The target was a polynucleotide kinase PNKP phosphatase domain-containing protein from Streptomyces.

Target sequence: MNGGASGVAAPPVTQYVPDPALPTAVMCDIDGTLALTGDRGPYDFSRCERDLLNESVRHALDAFRRADGDVIVLLSGRGEEHRPQTEAWLRRHEVPYDELWMRAAGDTRRDDVVKAELFDTHVRHRYAVRISLDDRDRVVAIWRRMGLPTWQVNYGDF

Starting minibinder: MKVRFIADSEENAKLAYKLVVEFLKSKGLKPKSNGMSKESVEKVGLSSSEAERAIVKLPDGTYTVEVLEENDR

Predicted structure:
Amino acid sequence: MNGGASGVAAPPVTQYVPDPALPTAVMCDIDGTLALTGDRGPYDFSRCERDLLNESVRHALDAFRRADGDVIVLLSGRGEEHRPQTEAWLRRHEVPYDELWMRAAGDTRRDDVVKAELFDTHVRHRYAVRISLDDRDRVVAIWRRMGLPTWQVNYGDF
Amino acid sequence: MKVRFIADSEENAKLAYKLVVEFLKSKGLKPKSNGMSKESVEKVGLSSSEAERAIVKLPDGTYTVEVLEENDR
């Protein structure tokens, strides 16, 4: 590869074809997807402090779980050191979830690399994932490159 | 405020739209969209003023769904 690689080619992805014999699941990101981390100024912070949750995403997760029995798997780029606070936040906002997998403490790699690894380690061989919800372009791109159906989610006045 | 889902297929975009409209109605809000296909309008019961382009196919082959909350959010 010439020039464009500049020493690093895009990492290969293993294609994903869901195994229909496995339980169905939906994957969902936290920051920027379930948790609103917008930079909309002081007005938005005052409203976001009470409603930091993207309620439309919680509604979608609830619908998948109730209607189809999907396992809800959260994959987060937050470090494991933040797990207690993250679980408390999820409980306070009544987010329906069955599993939470997070970035290892001290892992500074890009979000897409970390999430692909979490998927390969904890999800790929255990579930037939129907869809993933995520907001970050890089993460959405890696899900779509491997063949995983993805909703890219945004909230705000973009 | 606006909620946007970008889906890989028209079918998944329709599901996202249905869920967002269902959620807004559960909050007593009136959904407003940038536009919809005629088929989608019939399935979700939006007003004619909301039918314009709820689901828009993008050049990269994905489908975007945008729903606006009513004024004075």
């Amino acid at each position: 590869m010439n020039g464009g690689a500049s020493g690093v080619a895009a990492p290969p992805v293993t294609q994903y074809v869901p195994d229909p014999a496995l339980p169905t699941a939906v994957m969902c990101d936290i920051d920027g997807t379930l948790a609103l981390t917008g930079d909309r100024g002081p007005y938005d912070f005052s409203r976001c402090e009470r409603d930091l949750l993207n309620e439309s995403v919680r509604h979608a997760l609830d619908a998948f779980r109730r209607a189809d029995g999907d396992v809800i798997v959260l994959l987060s780029g937050r470090g494991e050191e933040h797990r207690p606070q993250t679980e408390a936040w999820l409980r306070r906002h009544e987010v329906p979830y069955d599993e939470l997998w997070m970035r290892a403490a001290g892992d500074t790699r890009r979000d897409d690399v970390v999430k692909a690894e979490l998927f390969d380690t904890h999800v790929r061989h255990r579930y037939a994932v129907r869809i993933s919800l995520d907001d970050r372009d890089r993460v959405v791109a890696i899900w779509r490159r491997m063949g995983l159906p993805t909703w890219q989610v945004n909230y705000g006045d973009f | 405020m606006k909620v946007r889902f970008i889906a890989d297929s028209e079918e998944n975009a329709k599901l996202a739209y249905k869920l967002v409209v269902e959620f807004l109605k559960s909050k007593g809000l009136k959904p407003k969209s940038n536009g919809m296909s005629k088929e989608s309008v019939e399935k979700v019961g939006l007003s004619s003023s909301e039918a314009e382009r709820a689901i828009v196919k993008l050049p990269d082959g994905t489908y975007t769904v945008e729903v606006l909350e009513e004024n004075d959010r």

Nothing here was measured: the structures and the effects on binding are all computed predictions.

## Round 1: L15G

The binder bearing L15G was predicted to stick to the target worse than the baseline, the best design so far and at this point the starting one. L15, in helix 1, had rested against the target's F64 and W151, and the glycine variant could not be placed reliably. Glycine leaves no side chain to cover those rings and also loosens a helix, so either effect could have been responsible. Leucine stayed.

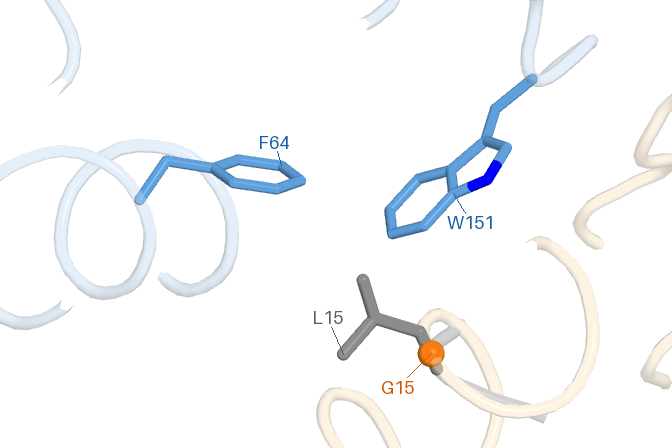
L15G beside the target's F64 and W151, with the old side chain in gray, the new residue in orange and target residues in blue. These views use one predicted model apiece and draw its polar contacts as dashes; only those that persist from model to model count as bonds in the text.

## Round 2: T62Q

The T62Q variant's computed binding underperformed the baseline. T62, on strand 3, had only grazed the target's R144, and with glutamine the binding mode became uncertain. So faint a contact hardly explains the loss, though a β-branched threonine may simply have suited the strand better. The mutation was dropped.

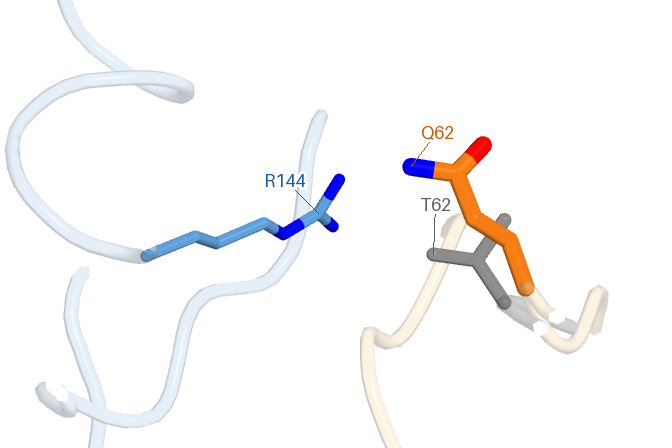
T62Q and the target's R144.

## Round 3: A16Y

As for A16Y, the binder ended up with far worse predicted binding than the baseline. A16, in helix 1, had lain directly against the target's W151, and no dependable arrangement emerged for the variant. Where a methyl group already reaches the tryptophan, there is probably no room for a phenol ring without pushing the helix away. Alanine was kept.

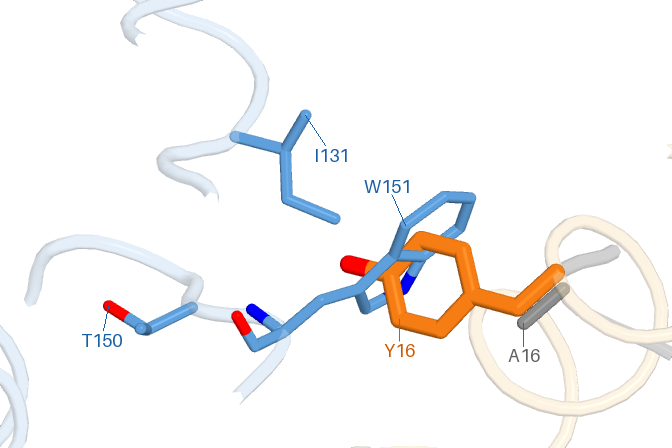
A16Y, with the variant laid onto the earlier design's pose, near the target's I131, T150 and W151.

## Round 4: D8A

The binder bearing D8A was predicted to hold the target far more weakly than the baseline. From the loop after strand 1, D8 had formed a salt bridge with the target's R144 and a hydrogen bond to the backbone of its T150, while fitting against both residues and P149. Alanine can supply neither the charge nor the side-chain acceptor, which likely explains why the variant had no convincing placement. It was set aside.

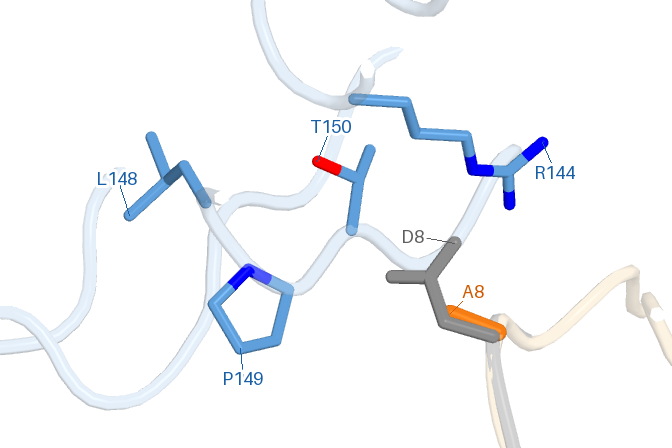
D8A, superposed on the earlier design's pose, with the target's R144, L148, P149 and T150.

## Round 5: D8Y

The D8Y variant's modelled binding fell far short of the baseline. This change to the same loop also left the complex poorly defined. Tyrosine offers surface and a hydroxyl, but not the compact carboxylate that had paired with the target's R144 and the T150 backbone. With a small and a large neutral residue both faring so badly, the missing acid looked like the common cause. D8 remained.

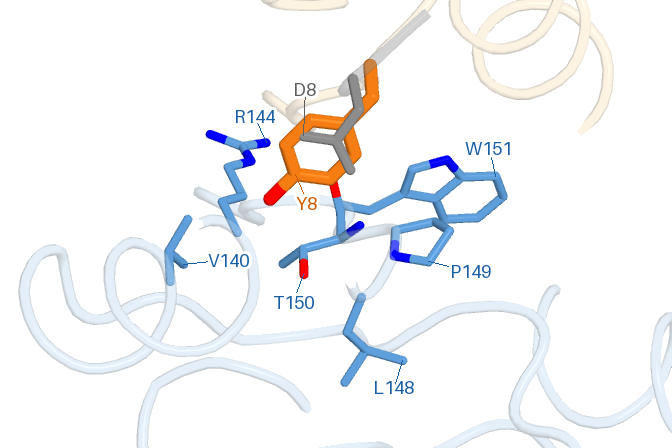
D8Y, laid onto the earlier design's pose, among target residues including R144, P149 and T150.

## Round 6: L15V

With L15V, the binder was predicted to bind about as well as before. Valine kept the leucine's contacts from helix 1 to the target's F64 and W151. Set beside the glycine result, this suggested that the position needed some nonpolar side chain against those rings, but not the full length of leucine. The baseline did not change.

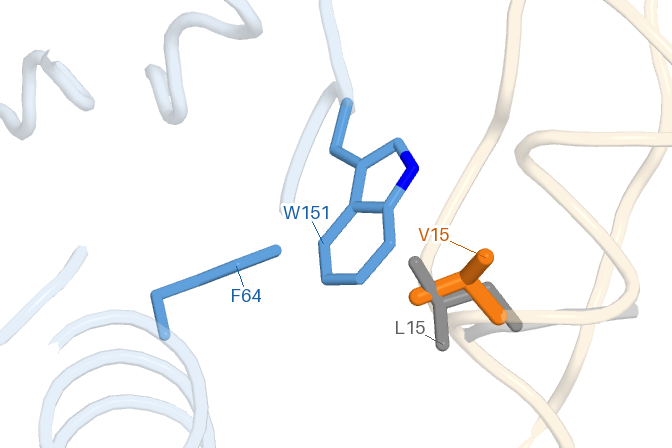
L15V next to the target's F64 and W151.

## Round 7: A16M

The binder bearing A16M was computed to stick less well than the baseline. The alanine's fit against the target's W151 gave way to a model with no trustworthy binding position. Methionine often sits well on aromatic rings, so size was the likelier problem, and its flexibility may explain why it cost less than tyrosine had. Helix 1 kept its alanine.

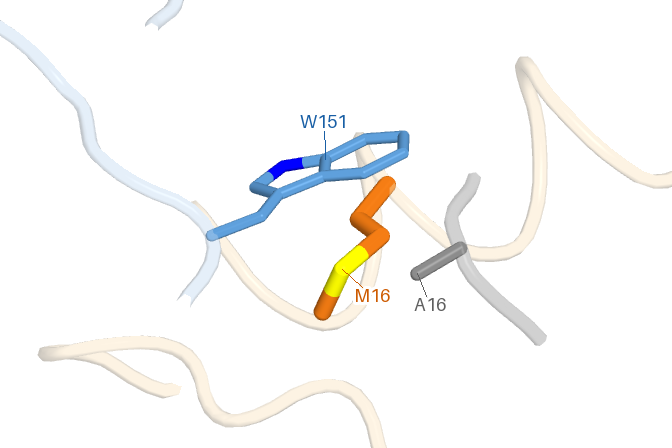
A16M with the target's W151.

## Round 8: R73V

The R73V variant's predicted binding paralleled the baseline. Neither residue made a lasting contact with the target from this loop position at the binder's C-terminus, which fits the indifference to losing a charge. Elsewhere, binder I6 stopped packing against target Q152, as did binder D8 against target T150, at no evident cost. The mutation was not carried forward.

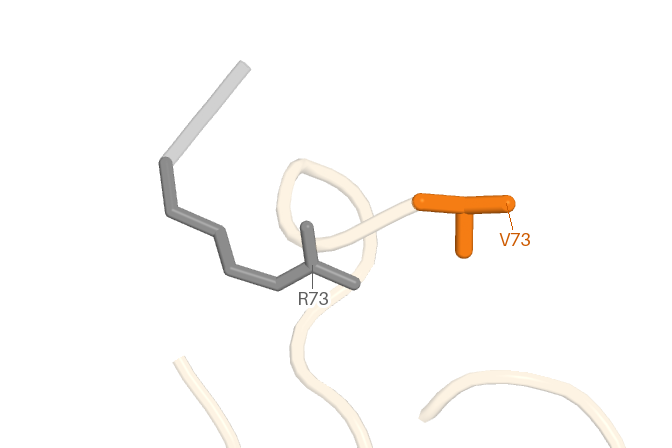
R73V, with the old binder laid onto the new pose and no target residue near enough to be drawn.

## Round 9: L15Y

As for L15Y, expected binding ended up about where it had been. Tyrosine preserved the helix 1 contacts with the target's F64 and W151, reached its I131 and hydrogen-bonded to its D68. Nearby, the binder's N12 traded a backbone hydrogen bond to W151 for packing against it. Position 15 apparently had room for a ring, unlike position 16, but the added contacts brought no net gain, and leucine stayed.

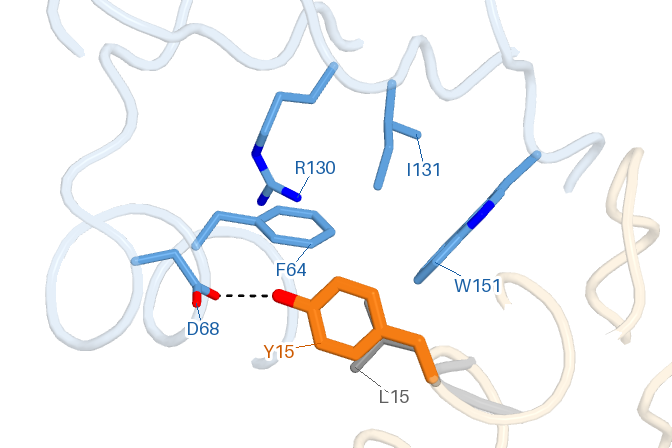
L15Y amid the target's F64, D68, R130, I131 and W151.

## Round 10: F23Y

The binder bearing F23Y was predicted to stick as well as the baseline. Farther along helix 1, F23 had lain across the target's helical residues E55, S56 and H59, and tyrosine retained E55 and H59. Binder M1 also picked up target D157, while binder I6 lost its packing with target Q152. The shared ring presumably did the work, with the hydroxyl adding little. F23 was retained.

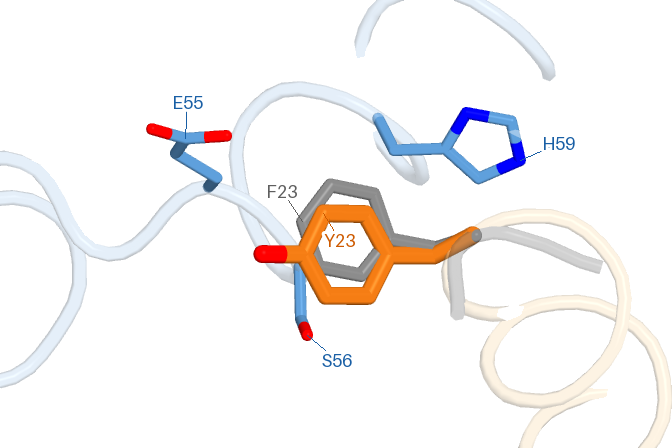
F23Y alongside the target's E55, S56 and H59.

## Round 11: I6Y

The I6Y variant underperformed the baseline in predicted binding. I6, in strand 1, had used its backbone to hydrogen-bond with the target's R144 and the main chain of Q152, and had also leaned on Q152. The variant could not be positioned with confidence. Tyrosine has the same backbone groups, so its bulk or the loss of β-branching may have disturbed the strand pairing indirectly. It was not adopted.

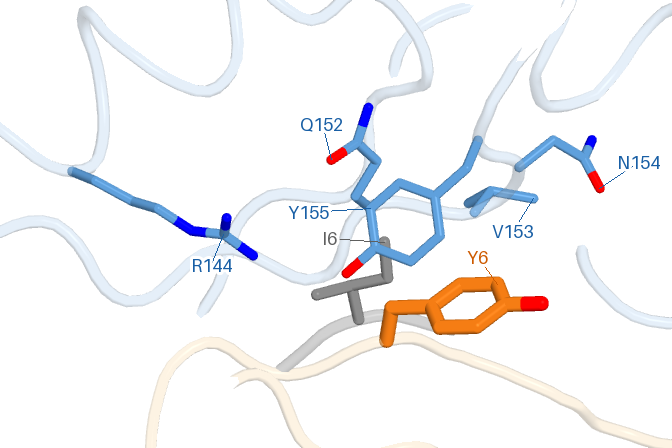
I6Y with the target's R144 and the stretch from Q152 to Y155.

## Round 12: K2M and F5A

With K2M and F5A together, the binder ended up binding far worse than the baseline in the prediction. In strand 1, K2 had paired its backbone with the target's G156, and had both touched the target's F158 and hydrogen-bonded to its main chain. F5 had covered the target's W151 and V153. The variant had no well-defined placement. Stripping a ring from that hydrophobic patch is a plausible cause, but neither mutation was tried alone, so the loss cannot be apportioned. Both were discarded.

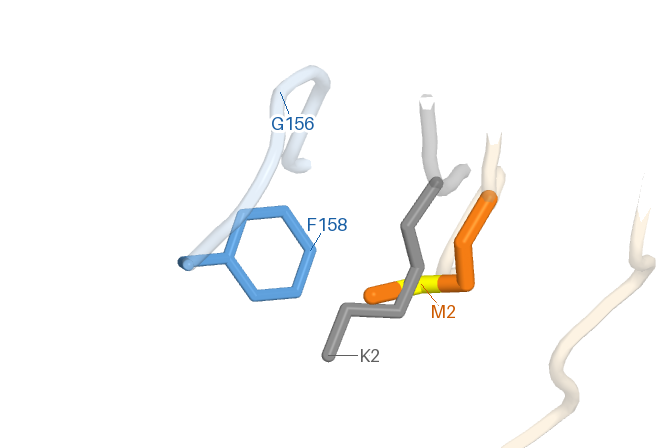
K2M, with the variant laid onto the earlier design's pose, beside the target's G156 and F158.

## Round 13: A7V

The binder bearing A7V was predicted to stick to the target better than the baseline. At the end of strand 1, alanine had merely brushed the target's R144, T150 and W151, whereas valine settled against W151. The binder's N12 also gained packing there, although I6 lost its packing with target Q152, and D8 with target P149 and T150. Fuller nonpolar cover of the tryptophan seems to have outweighed those losses. This variant became the baseline.

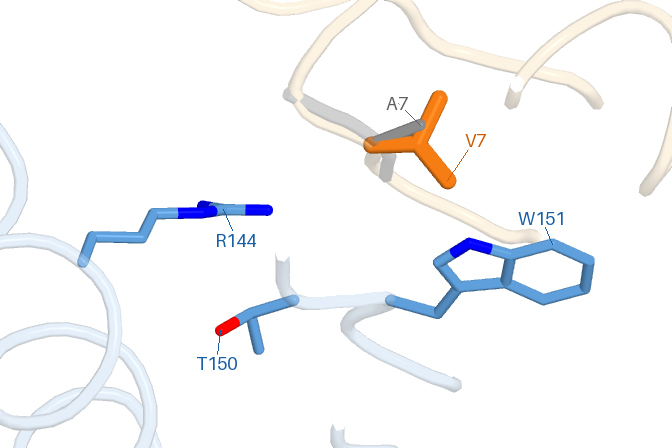
A7V near the target's R144, T150 and W151.

## Round 14: F5Y

The F5Y variant's computed binding outperformed the new baseline. The ring on strand 1 still lay against the target's W151 and V153, and the added hydroxyl made a hydrogen bond to the target's S56. The gain plausibly came from finding a polar partner without giving up hydrophobic contact, something the same substitution had not achieved at position 23. F5Y was carried forward with A7V.

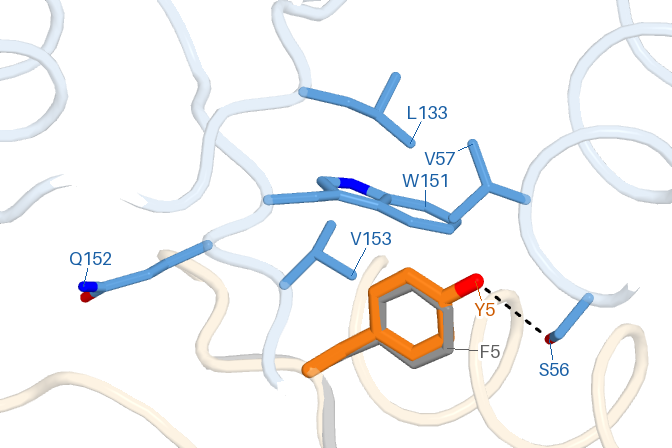
F5Y among target residues including S56, W151 and V153.

## Round 15: V3L

As for V3L, the binder ended up with better predicted binding than the baseline. Early in strand 1, valine had contacted the target's S56 and Y155, while leucine contacted only Y155. A longer aliphatic side chain might sit more comfortably on that ring, but the contacts themselves do not explain the improvement. V3L joined the baseline.

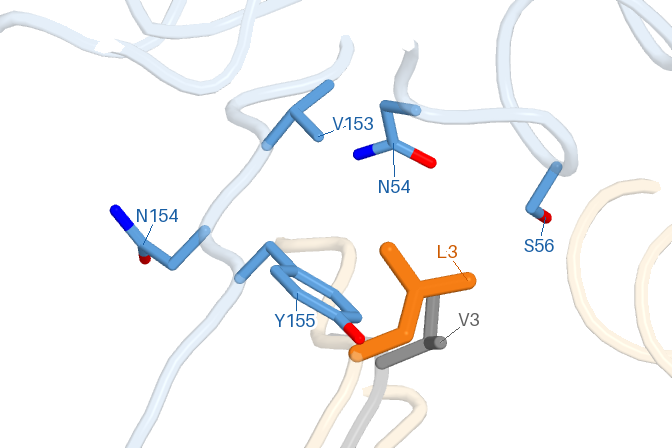
V3L with the target's N54, S56, V153, N154 and Y155.

## Round 16: T64F

The binder bearing T64F was modelled as holding the target more tightly than the baseline. On the binder's strand 3, threonine had made no persistent contact, whereas phenylalanine reached Y155 in the target's C-terminal loop. The binder's I6 and V44 closed in on Y155 as well.

In exchange, binder M1 let go of target Y155 and G156, binder K2 lost its backbone pairing with G156, and binder E39 came near the like-charged target D157. A hydrophobic cradle for the tyrosine was apparently worth that price, and T64F was kept.

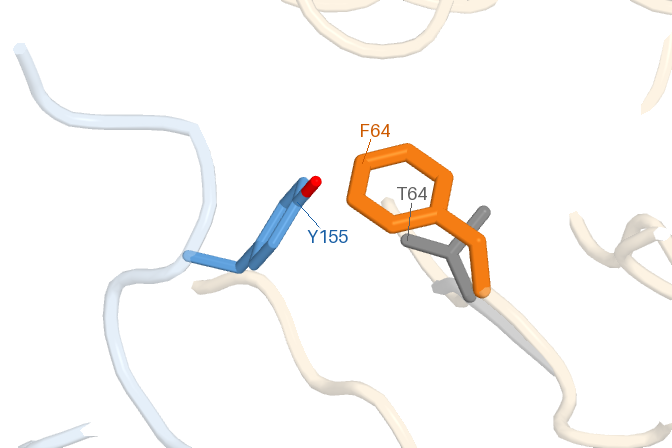
The binder's T64F and the target's Y155.

## Round 17: L3V and V20A

The variant combining L3V and V20A outperformed the baseline in predicted binding. In that baseline, L3 on strand 1 lay against the target's S56, and the restored valine did likewise. V20, in helix 1, had only skimmed S56, and alanine made no stable contact. Elsewhere, binder R4 gained packing and binder S40 a hydrogen bond with target Y155, binder N12 hydrogen-bonded to target W151, and binder E39 was no longer close to target D157.

The smaller side chains may have let the binder settle differently, but neither mutation can be credited alone. Nor does this contradict round 15, where leucine was favored with T64 and V20 still present. Both mutations were accepted.

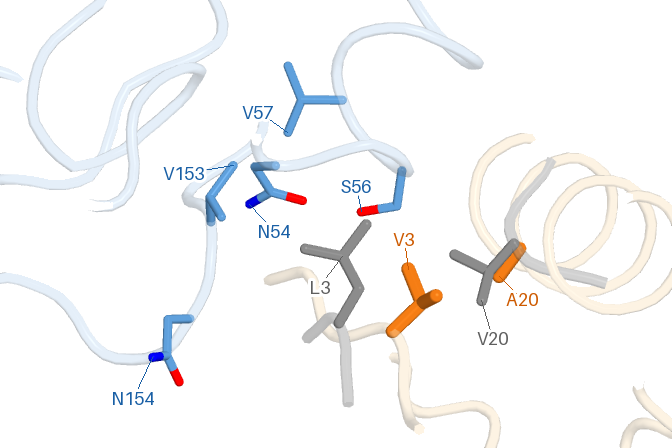
L3V and V20A with the target's N54, S56, V57, V153 and N154.

## The resulting design

The best design overall carried F5Y, A7V, V20A and T64F, with position 3 back at its starting valine. Its predicted binding was far better than that of the start, and its interface was modelled with confidence.

Final sequence: MKVRYIVDSEENAKLAYKLAVEFLKSKGLKPKSNGMSKESVEKVGLSSSEAERAIVKLPDGTYFVEVLEENDR

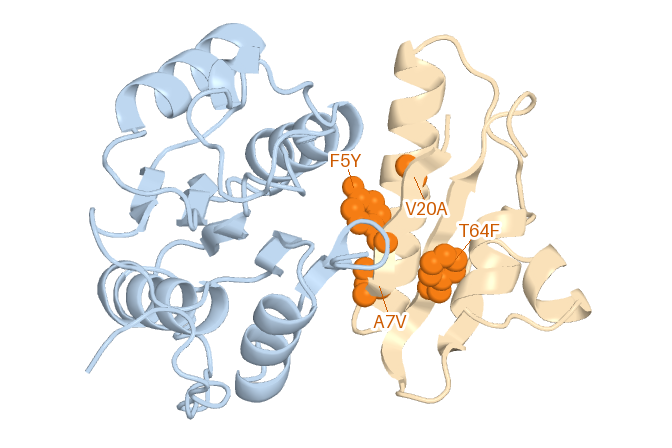
The whole final complex, with the target in pale blue, the binder in pale orange and the side chains that differ from the start as orange spheres.

## What this target wants

The predictions favored a binder strand paired backbone to backbone with the target's Q152 and N154, here through I6 and R4. Just beyond that strand, they favored a short acidic residue at position 8, able to meet both the target's R144 and the backbone of T150.

They also favored surrounding the target's W151 with side chains of well-matched size. On the binder, that meant an aromatic at 5, valine at 7, a small alanine at 16 and a residue with nonpolar surface at 15, where leucine, valine and tyrosine served alike. Tyrosine was preferred at 5, although its hydrogen bond to target S56 was absent from the final model. The binder's N12 and L19 completed this patch, and its K27 formed a salt bridge with target E55, but none of these was varied. Either phenylalanine or tyrosine at 23 suited the target helix around E55 and H59.

The other focus was the target's Y155, where the predictions favored phenylalanine at binder position 64, supported in the final model by R4 and by E39, S40, K43 and V44 of helix 2. The preferred aliphatic residue at position 3 appeared to depend on its surroundings, and alanine at 20 was tested only together with the return to V3.

The changes to avoid in the binder, going by the predictions, were bulk at 16, loss of the acid at 8, glycine at 15, tyrosine at 6, glutamine at 62, and the combination of K2M with F5A.